Designing a nanobody against an archaeal HypC-family chaperone

The target is a HypC/HybG/HupF family hydrogenase formation chaperone from a Candidatus Bathyarchaeota archaeon.

Target sequence: MCWGVPARVLKLEKFKALVDFGGGIEREVLVAVEDLKVGDYVIVHAGIAISKIDKEEALKVLEAYMDMTIQLAREDGLNEEDVKQYYRELMSEISGGINHE

The binder is a nanobody of 121 residues, numbered sequentially along the chain.

Starting sequence: QVQLQESGGGLVQPGGSLRLSCAASGRTFSSDSMSWFRQAPGKEREFVAVALSDGIDTFYADSVQGRFTVSRDDAKNTVYLQMNSLKPEDTAVYYCAIFEVVGGDVETEYWGQGTQVTVSS

The site on the target spans several strands, including Lys16, Phe21, Arg27 to Leu30, Val44, His45, Ile48 and Ile50, and loop residues such as Phe15, Glu34, Ala46 and Gly47. Every structure and outcome here was computed, and none was measured. The starting design could not be placed on the target with confidence. Substitutions always refer to the binder, and each mutant was built on, and compared with, the best design so far.

The first mutant, Gly103Asp/Asp105Asn in CDR3, was predicted to strengthen binding and became the best design so far. Asp103 made a backbone hydrogen bond to the target's Arg27, while Asn105 lay against that arginine and hydrogen-bonded to the backbone of Glu28. Moving the negative charge may have suited these oppositely charged neighbors, though neither substitution can be credited alone.

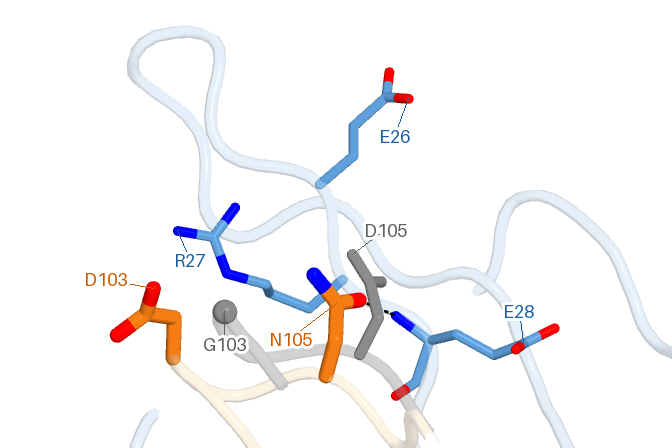
Asp105Asn and Gly103Asp near the target's Glu26, Arg27 and Glu28, with old side chains gray, new ones orange and target residues blue. Each close-up shows one of several predicted models, with close polar atoms joined by dashes; some don't hold up in repeat predictions, and the text doesn't count them.

Val50Met/Leu52Trp/Phe59Ser/Phe99Trp was classed as strongly affinity-reducing in the prediction. In CDR2, Val50 had rested on the target's Ile48, Leu52 had grazed His45 and Ile48, and Phe59 had covered Ile50. In CDR3, Phe99 had met Leu30. The mutant had no reliable pose, perhaps because three side chains grew while serine gave up a hydrophobic contact.

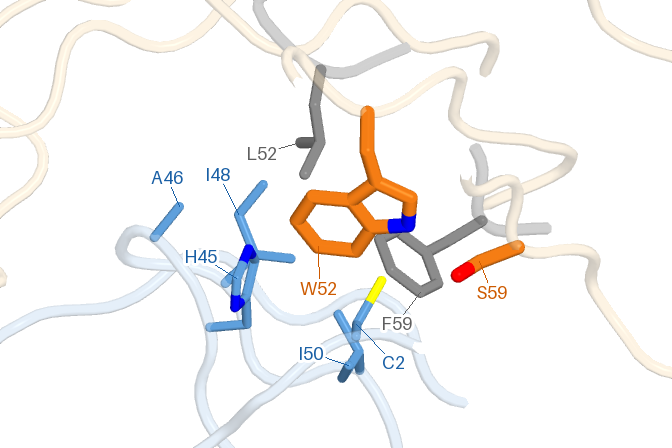
Leu52Trp and Phe59Ser with the target's His45, Ala46, Ile48 and Ile50.

Under Asp103Pro/Gly104Arg, predicted affinity fell sharply, and the binding mode became uncertain. Asp103 had made the backbone bond to the target's Arg27, and Gly104 had sat lightly against Arg27 to Val29 and Gly47. Proline restricts the backbone and lacks an amide hydrogen, while arginine would bring bulk and positive charge near Arg27. Either could have disturbed the loop.

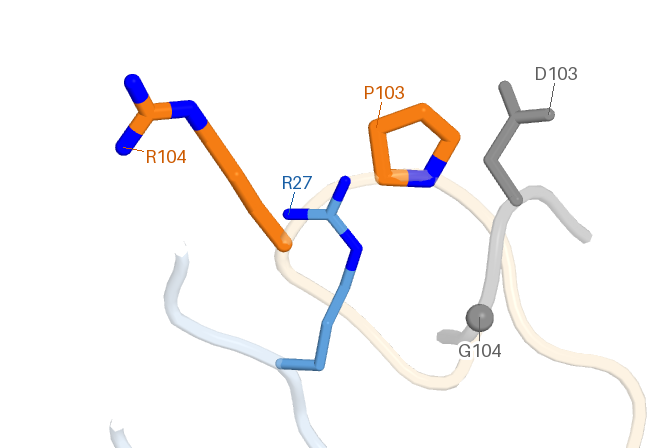
Gly104Arg and Asp103Pro beside the target's Arg27, with the mutant laid onto the earlier design's pose.

Gly104Asn greatly strengthened predicted binding and was carried forward. Where glycine had only brushed the surface, asparagine reached the target's Phe21 and Val44 and hydrogen-bonded to the backbone of Ala46 and Gly47. As the only substitution, it takes the credit. Its compact amide appears to fill space while pairing with main-chain polar groups.

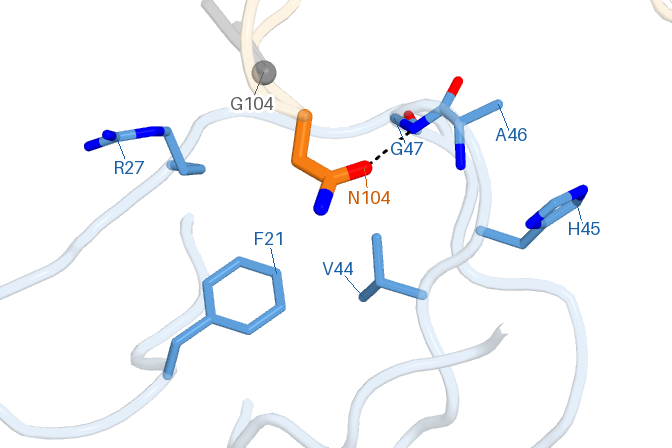
Gly104Asn among the target's Phe21, Val44, Ala46 and Gly47.

The mutant Leu52Ile/Asn104Trp/Asn105Asp/Val106Trp came out as strongly affinity-reducing in the model, with no dependable placement. Leu52 had been peripheral, but Asn104 and Asn105 had both bonded to the target's backbone. Val106 had paired main chain to main chain with Glu28 while touching Val29 and Leu30. Two tryptophans were plausibly too bulky for such a closely fitted stretch.

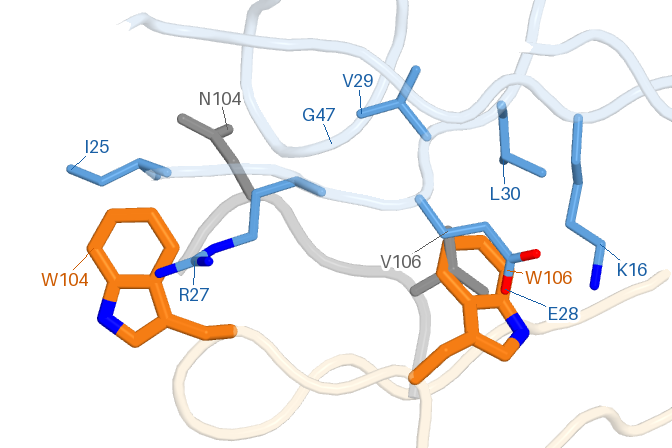
Asn104Trp and Val106Trp near the target's Arg27 to Leu30 and Gly47, with the mutant laid onto the earlier design's pose.

With Phe59Ser/Phe99Arg, computed affinity dropped steeply, and again no convincing pose emerged. Phe59 had lain against the target's His45 and Ile50, and Phe99 against Leu30. A small polar residue and a charged one are probably poor covers for these largely nonpolar surfaces, although their separate costs are unknown.

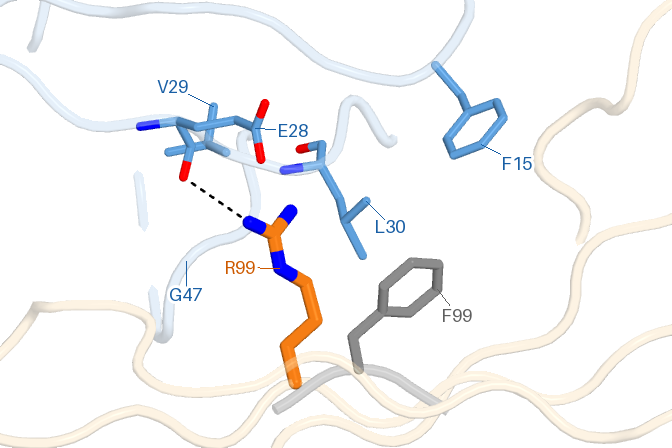
Phe99Arg near the target's Phe15, Val29 and Leu30.

Phe59Ile left predicted binding essentially unchanged and was not kept. Isoleucine retained the contact with the target's Ile50 and exchanged His45 for Ile48. An aromatic ring therefore seemed dispensable here, provided the replacement still fitted the hydrophobic patch.

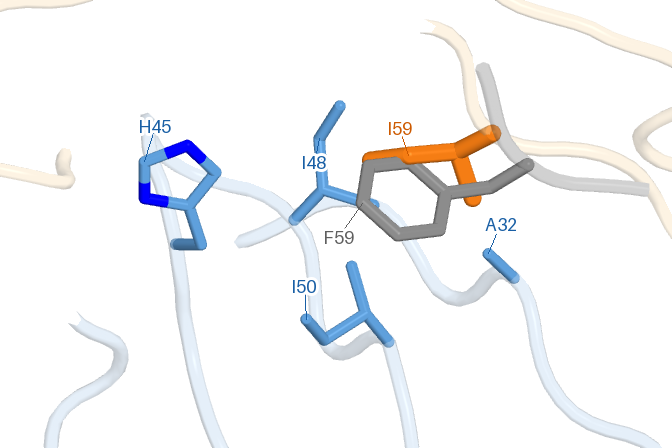
Phe59Ile with the target's His45, Ile48 and Ile50.

Asp57Gln/Phe59Arg/Asp103Lys/Asn105Gly was rated strongly affinity-reducing by the prediction. In CDR2, position 57 went from skimming the target's His45 to touching Cys2, and Arg59 kept Ile50 but lost His45. Lys103 preserved the backbone bond to Arg27, but not the salt bridge that Asp103 had by then formed. Gly105 lost the hydrogen bond to Glu28, and Asn104 slipped off Val44. Reversing the charge beside Arg27 and loosening the loop may both have contributed.

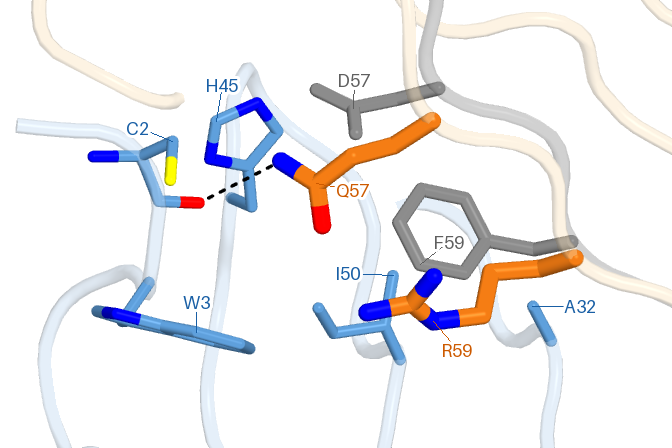
Phe59Arg and Asp57Gln near the target's Cys2, His45 and Ile50.

Under Ser33Gly in CDR1, predicted affinity held steady, and serine was retained. It had made only glancing contact with the target's Ile48, and glycine made no lasting contact at all. This side chain apparently contributed little.

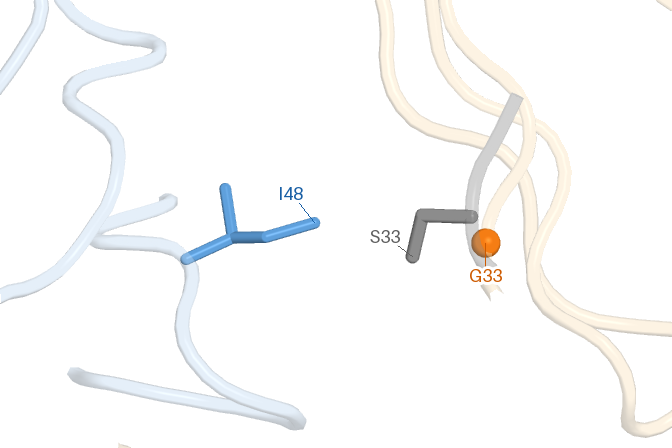
Ser33Gly beside the target's Ile48.

Glu109Asp in CDR3 made little difference to predicted binding and was not adopted. Both acids formed a salt bridge with the target's Lys16, suggesting that the pairing tolerates a shorter side chain. In the binder's framework, Glu46 came near the like-charged Glu34 of the target, while Asp62 stopped resting against it.

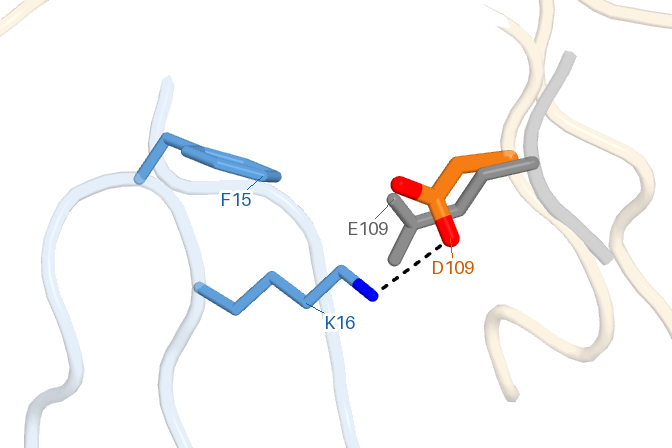
Glu109Asp with the target's Phe15 and Lys16.

For Ser33Ala/Asp103Asn/Asn104Tyr/Asn105Ser, the computed verdict was strongly affinity-reducing. Ala33 stayed marginal, and Leu52 settled against the target's Ile48. Asn103 kept the backbone bond to Arg27 and gained a hydrogen bond to Glu75, but lost the salt bridge. Tyr104 spread across Val5, Phe21, Val44, His45, Met68 and Leu72 without asparagine's bonds to Ala46 and Gly47. Ser105 still touched Arg27 but no longer bonded to Glu28. Broader contact apparently could not replace these specific polar interactions.

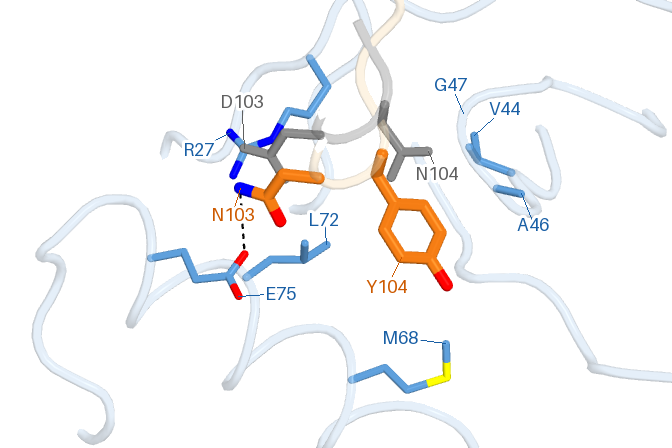
Asn104Tyr and Asp103Asn with the target's Arg27, Val44, Met68, Leu72 and Glu75.

Under Phe59Tyr/Val101Tyr/Asn104His/Glu109Asp, modelled affinity fell a long way, leaving no trustworthy pose. Glu109Asp had been harmless alone, which points toward the other substitutions. Phe59 had covered the target's His45 and Ile50, while Val101 and Asn104 had both sat against Gly47, where rings may have caused crowding.

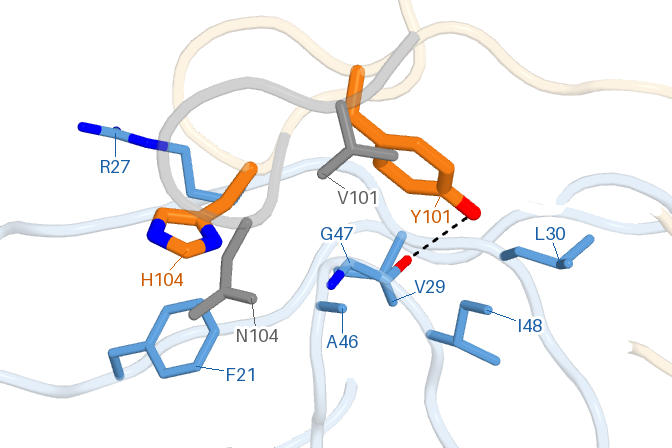
Asn104His and Val101Tyr near the target's Phe21, Ala46, Gly47 and Ile48.

Val50Asn/Val106Thr greatly weakened predicted binding. Asn50 still touched the target's Ile48. Thr106 kept the main-chain pairing with Glu28 and added a hydrogen bond to its backbone, but lost valine's contacts with Val29 and Leu30. Both substitutions put polar groups where nonpolar ones had met hydrophobic residues, and the extra bond probably did not repay the cost of shedding water.

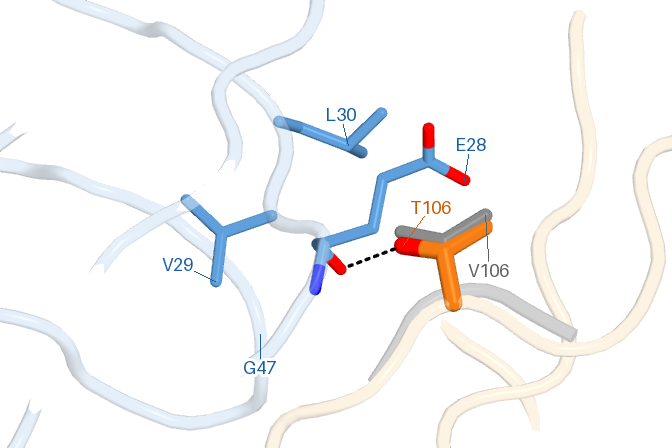
Val106Thr beside the target's Glu28, Val29 and Leu30.

The mutant Asp57Glu/Val101Ile/Val106Ile/Thr108Lys was classed as affinity-enhancing in the model and became the best design so far. The longer Glu57 lay against the target's His45 and hydrogen-bonded to it, where aspartate had hardly reached. Ile101 stayed on Gly47. Ile106 kept valine's interactions and extended its packing to Lys16 and Glu28, and the binder's framework Phe37 gained contact with Leu30. Neither threonine nor lysine at 108 engaged the target steadily. Modest lengthening seemed to improve the fit, but no substitution was isolated.

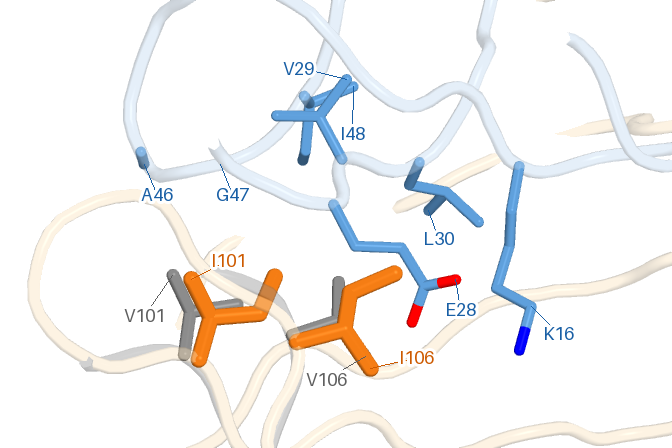
Val106Ile and Val101Ile with the target's Lys16, Glu28 to Leu30 and Gly47.

With Val50Ile, predicted affinity stayed about level, so valine remained. Either side chain rested on the target's Ile48. The binder's Phe37 lost its contact with Leu30, and its Ser63 lost a backbone hydrogen bond to Glu34, so the added bulk may have nudged the framework without a net benefit.

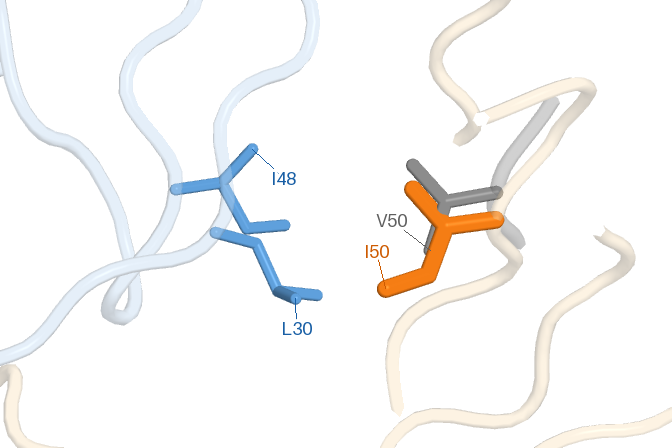
The binder's Val50Ile near the target's Leu30 and Ile48.

Phe59Leu/Glu109Leu weakened predicted binding. Leu59 only skimmed the target's Ile48 and Ile50, where phenylalanine had sat firmly on His45 and Ile50. Leu109 gave up the Lys16 salt bridge for a faint touch on Phe15. Among smaller shifts, the binder's Leu52 and Ile101 gained Ala46, while Phe99 lost Phe15 and Ser63 lost its backbone bond to Glu34. The missing charge pair and looser packing are both plausible causes.

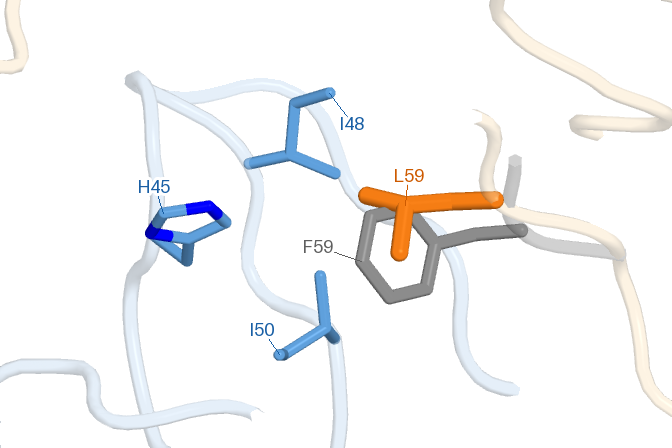
Phe59Leu with the target's His45, Ile48 and Ile50.

The prediction classed Glu57Thr/Phe59Tyr/Phe99Val/Asp103Glu as affinity-reducing. Thr57 lost the hydrogen bond to the target's His45, although Tyr59 supplied one and stayed on Ile50. Val99 kept Leu30 but no longer reached Phe15, and Ile101 picked up Ala46. Glu103 retained the backbone bond to Arg27 without the salt bridge, suggesting that this pairing depends on length as well as charge.

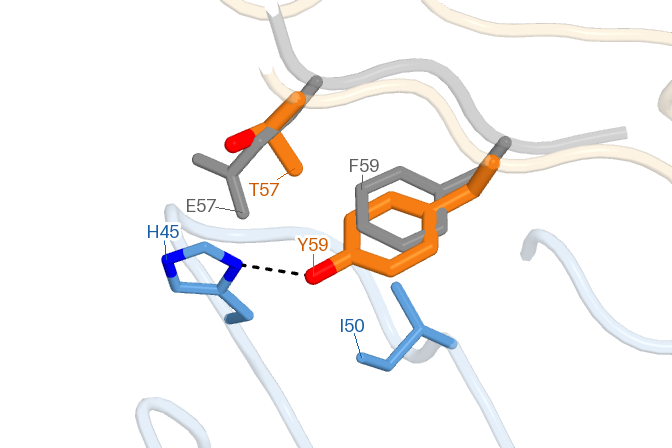
Phe59Tyr and Glu57Thr beside the target's His45 and Ile50.

Under Asp103Asn/Asn105Asp/Lys108Tyr/Glu109Asp, computed affinity went down. Asn103 kept its backbone bond to the target's Arg27 but lost the salt bridge. Asp105 and Asp109 preserved their predecessors' contacts, and position 108 remained disengaged. Elsewhere, Phe59 gained the target's Cys2 and Ser63 lost its backbone bond to Glu34. Shifting the negative charge from 103 to 105, next to the acidic Glu28, is a possible explanation.

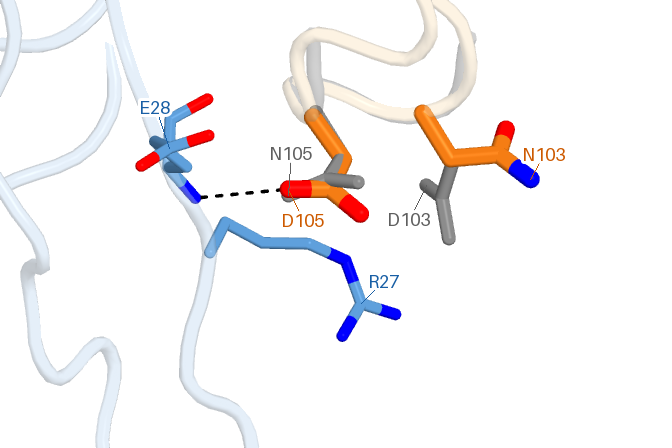
Asn105Asp and Asp103Asn with the target's Arg27 and Glu28.

The best design overall carried Asp57Glu/Val101Ile/Gly103Asp/Gly104Asn/Asp105Asn/Val106Ile/Thr108Lys. It was predicted to bind far better than the start, though its modelled interface was only moderately confident.

Final sequence: QVQLQESGGGLVQPGGSLRLSCAASGRTFSSDSMSWFRQAPGKEREFVAVALSDGIETFYADSVQGRFTVSRDDAKNTVYLQMNSLKPEDTAVYYCAIFEIVDNNIEKEYWGQGTQVTVSS

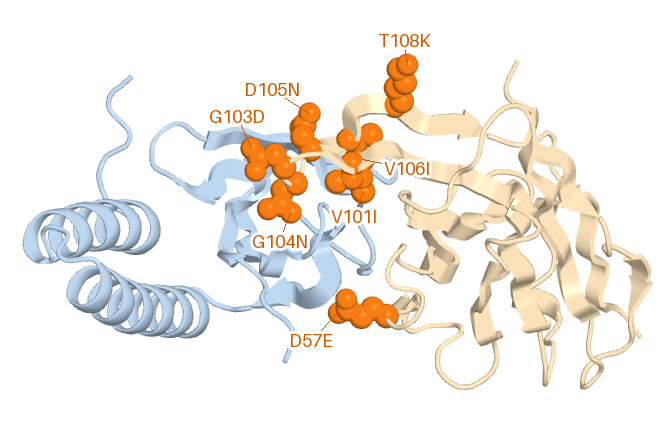
The final complex, with the target pale blue, the binder pale orange and side chains that differ from the start shown as orange spheres.

Against this target, the predictions favor a CDR3 that follows the Arg27 to Leu30 strand and bonds to the backbone. The clearest preference is asparagine at binder position 104, touching Phe21 and Val44 and hydrogen-bonding to Ala46 and Gly47. Around it, the favored arrangement has Asp103 paired with Arg27, Asn105 bonded to Glu28, a branched hydrophobic residue at 106 over Val29 and Leu30, and another at 101 against Gly47. Either acid at 109 can meet Lys16.

The predictions also favor nonpolar cover on the neighboring surface. The binder's Phe37, Phe99 and Trp111 sat around the target's Phe15 and Leu30, and its Phe47 met Ala32. Valine or isoleucine at binder position 50 suited the target's Ile48, phenylalanine or isoleucine at 59 suited its Ile50, and glutamate at 57 reached His45. The changes to avoid, with the caution that they were tested in combinations, are bulky residues at 104 and 106, aromatic bulk at 101, polar or charged replacements on the hydrophobic patches, and loss of the salt bridges to Arg27 and Lys16.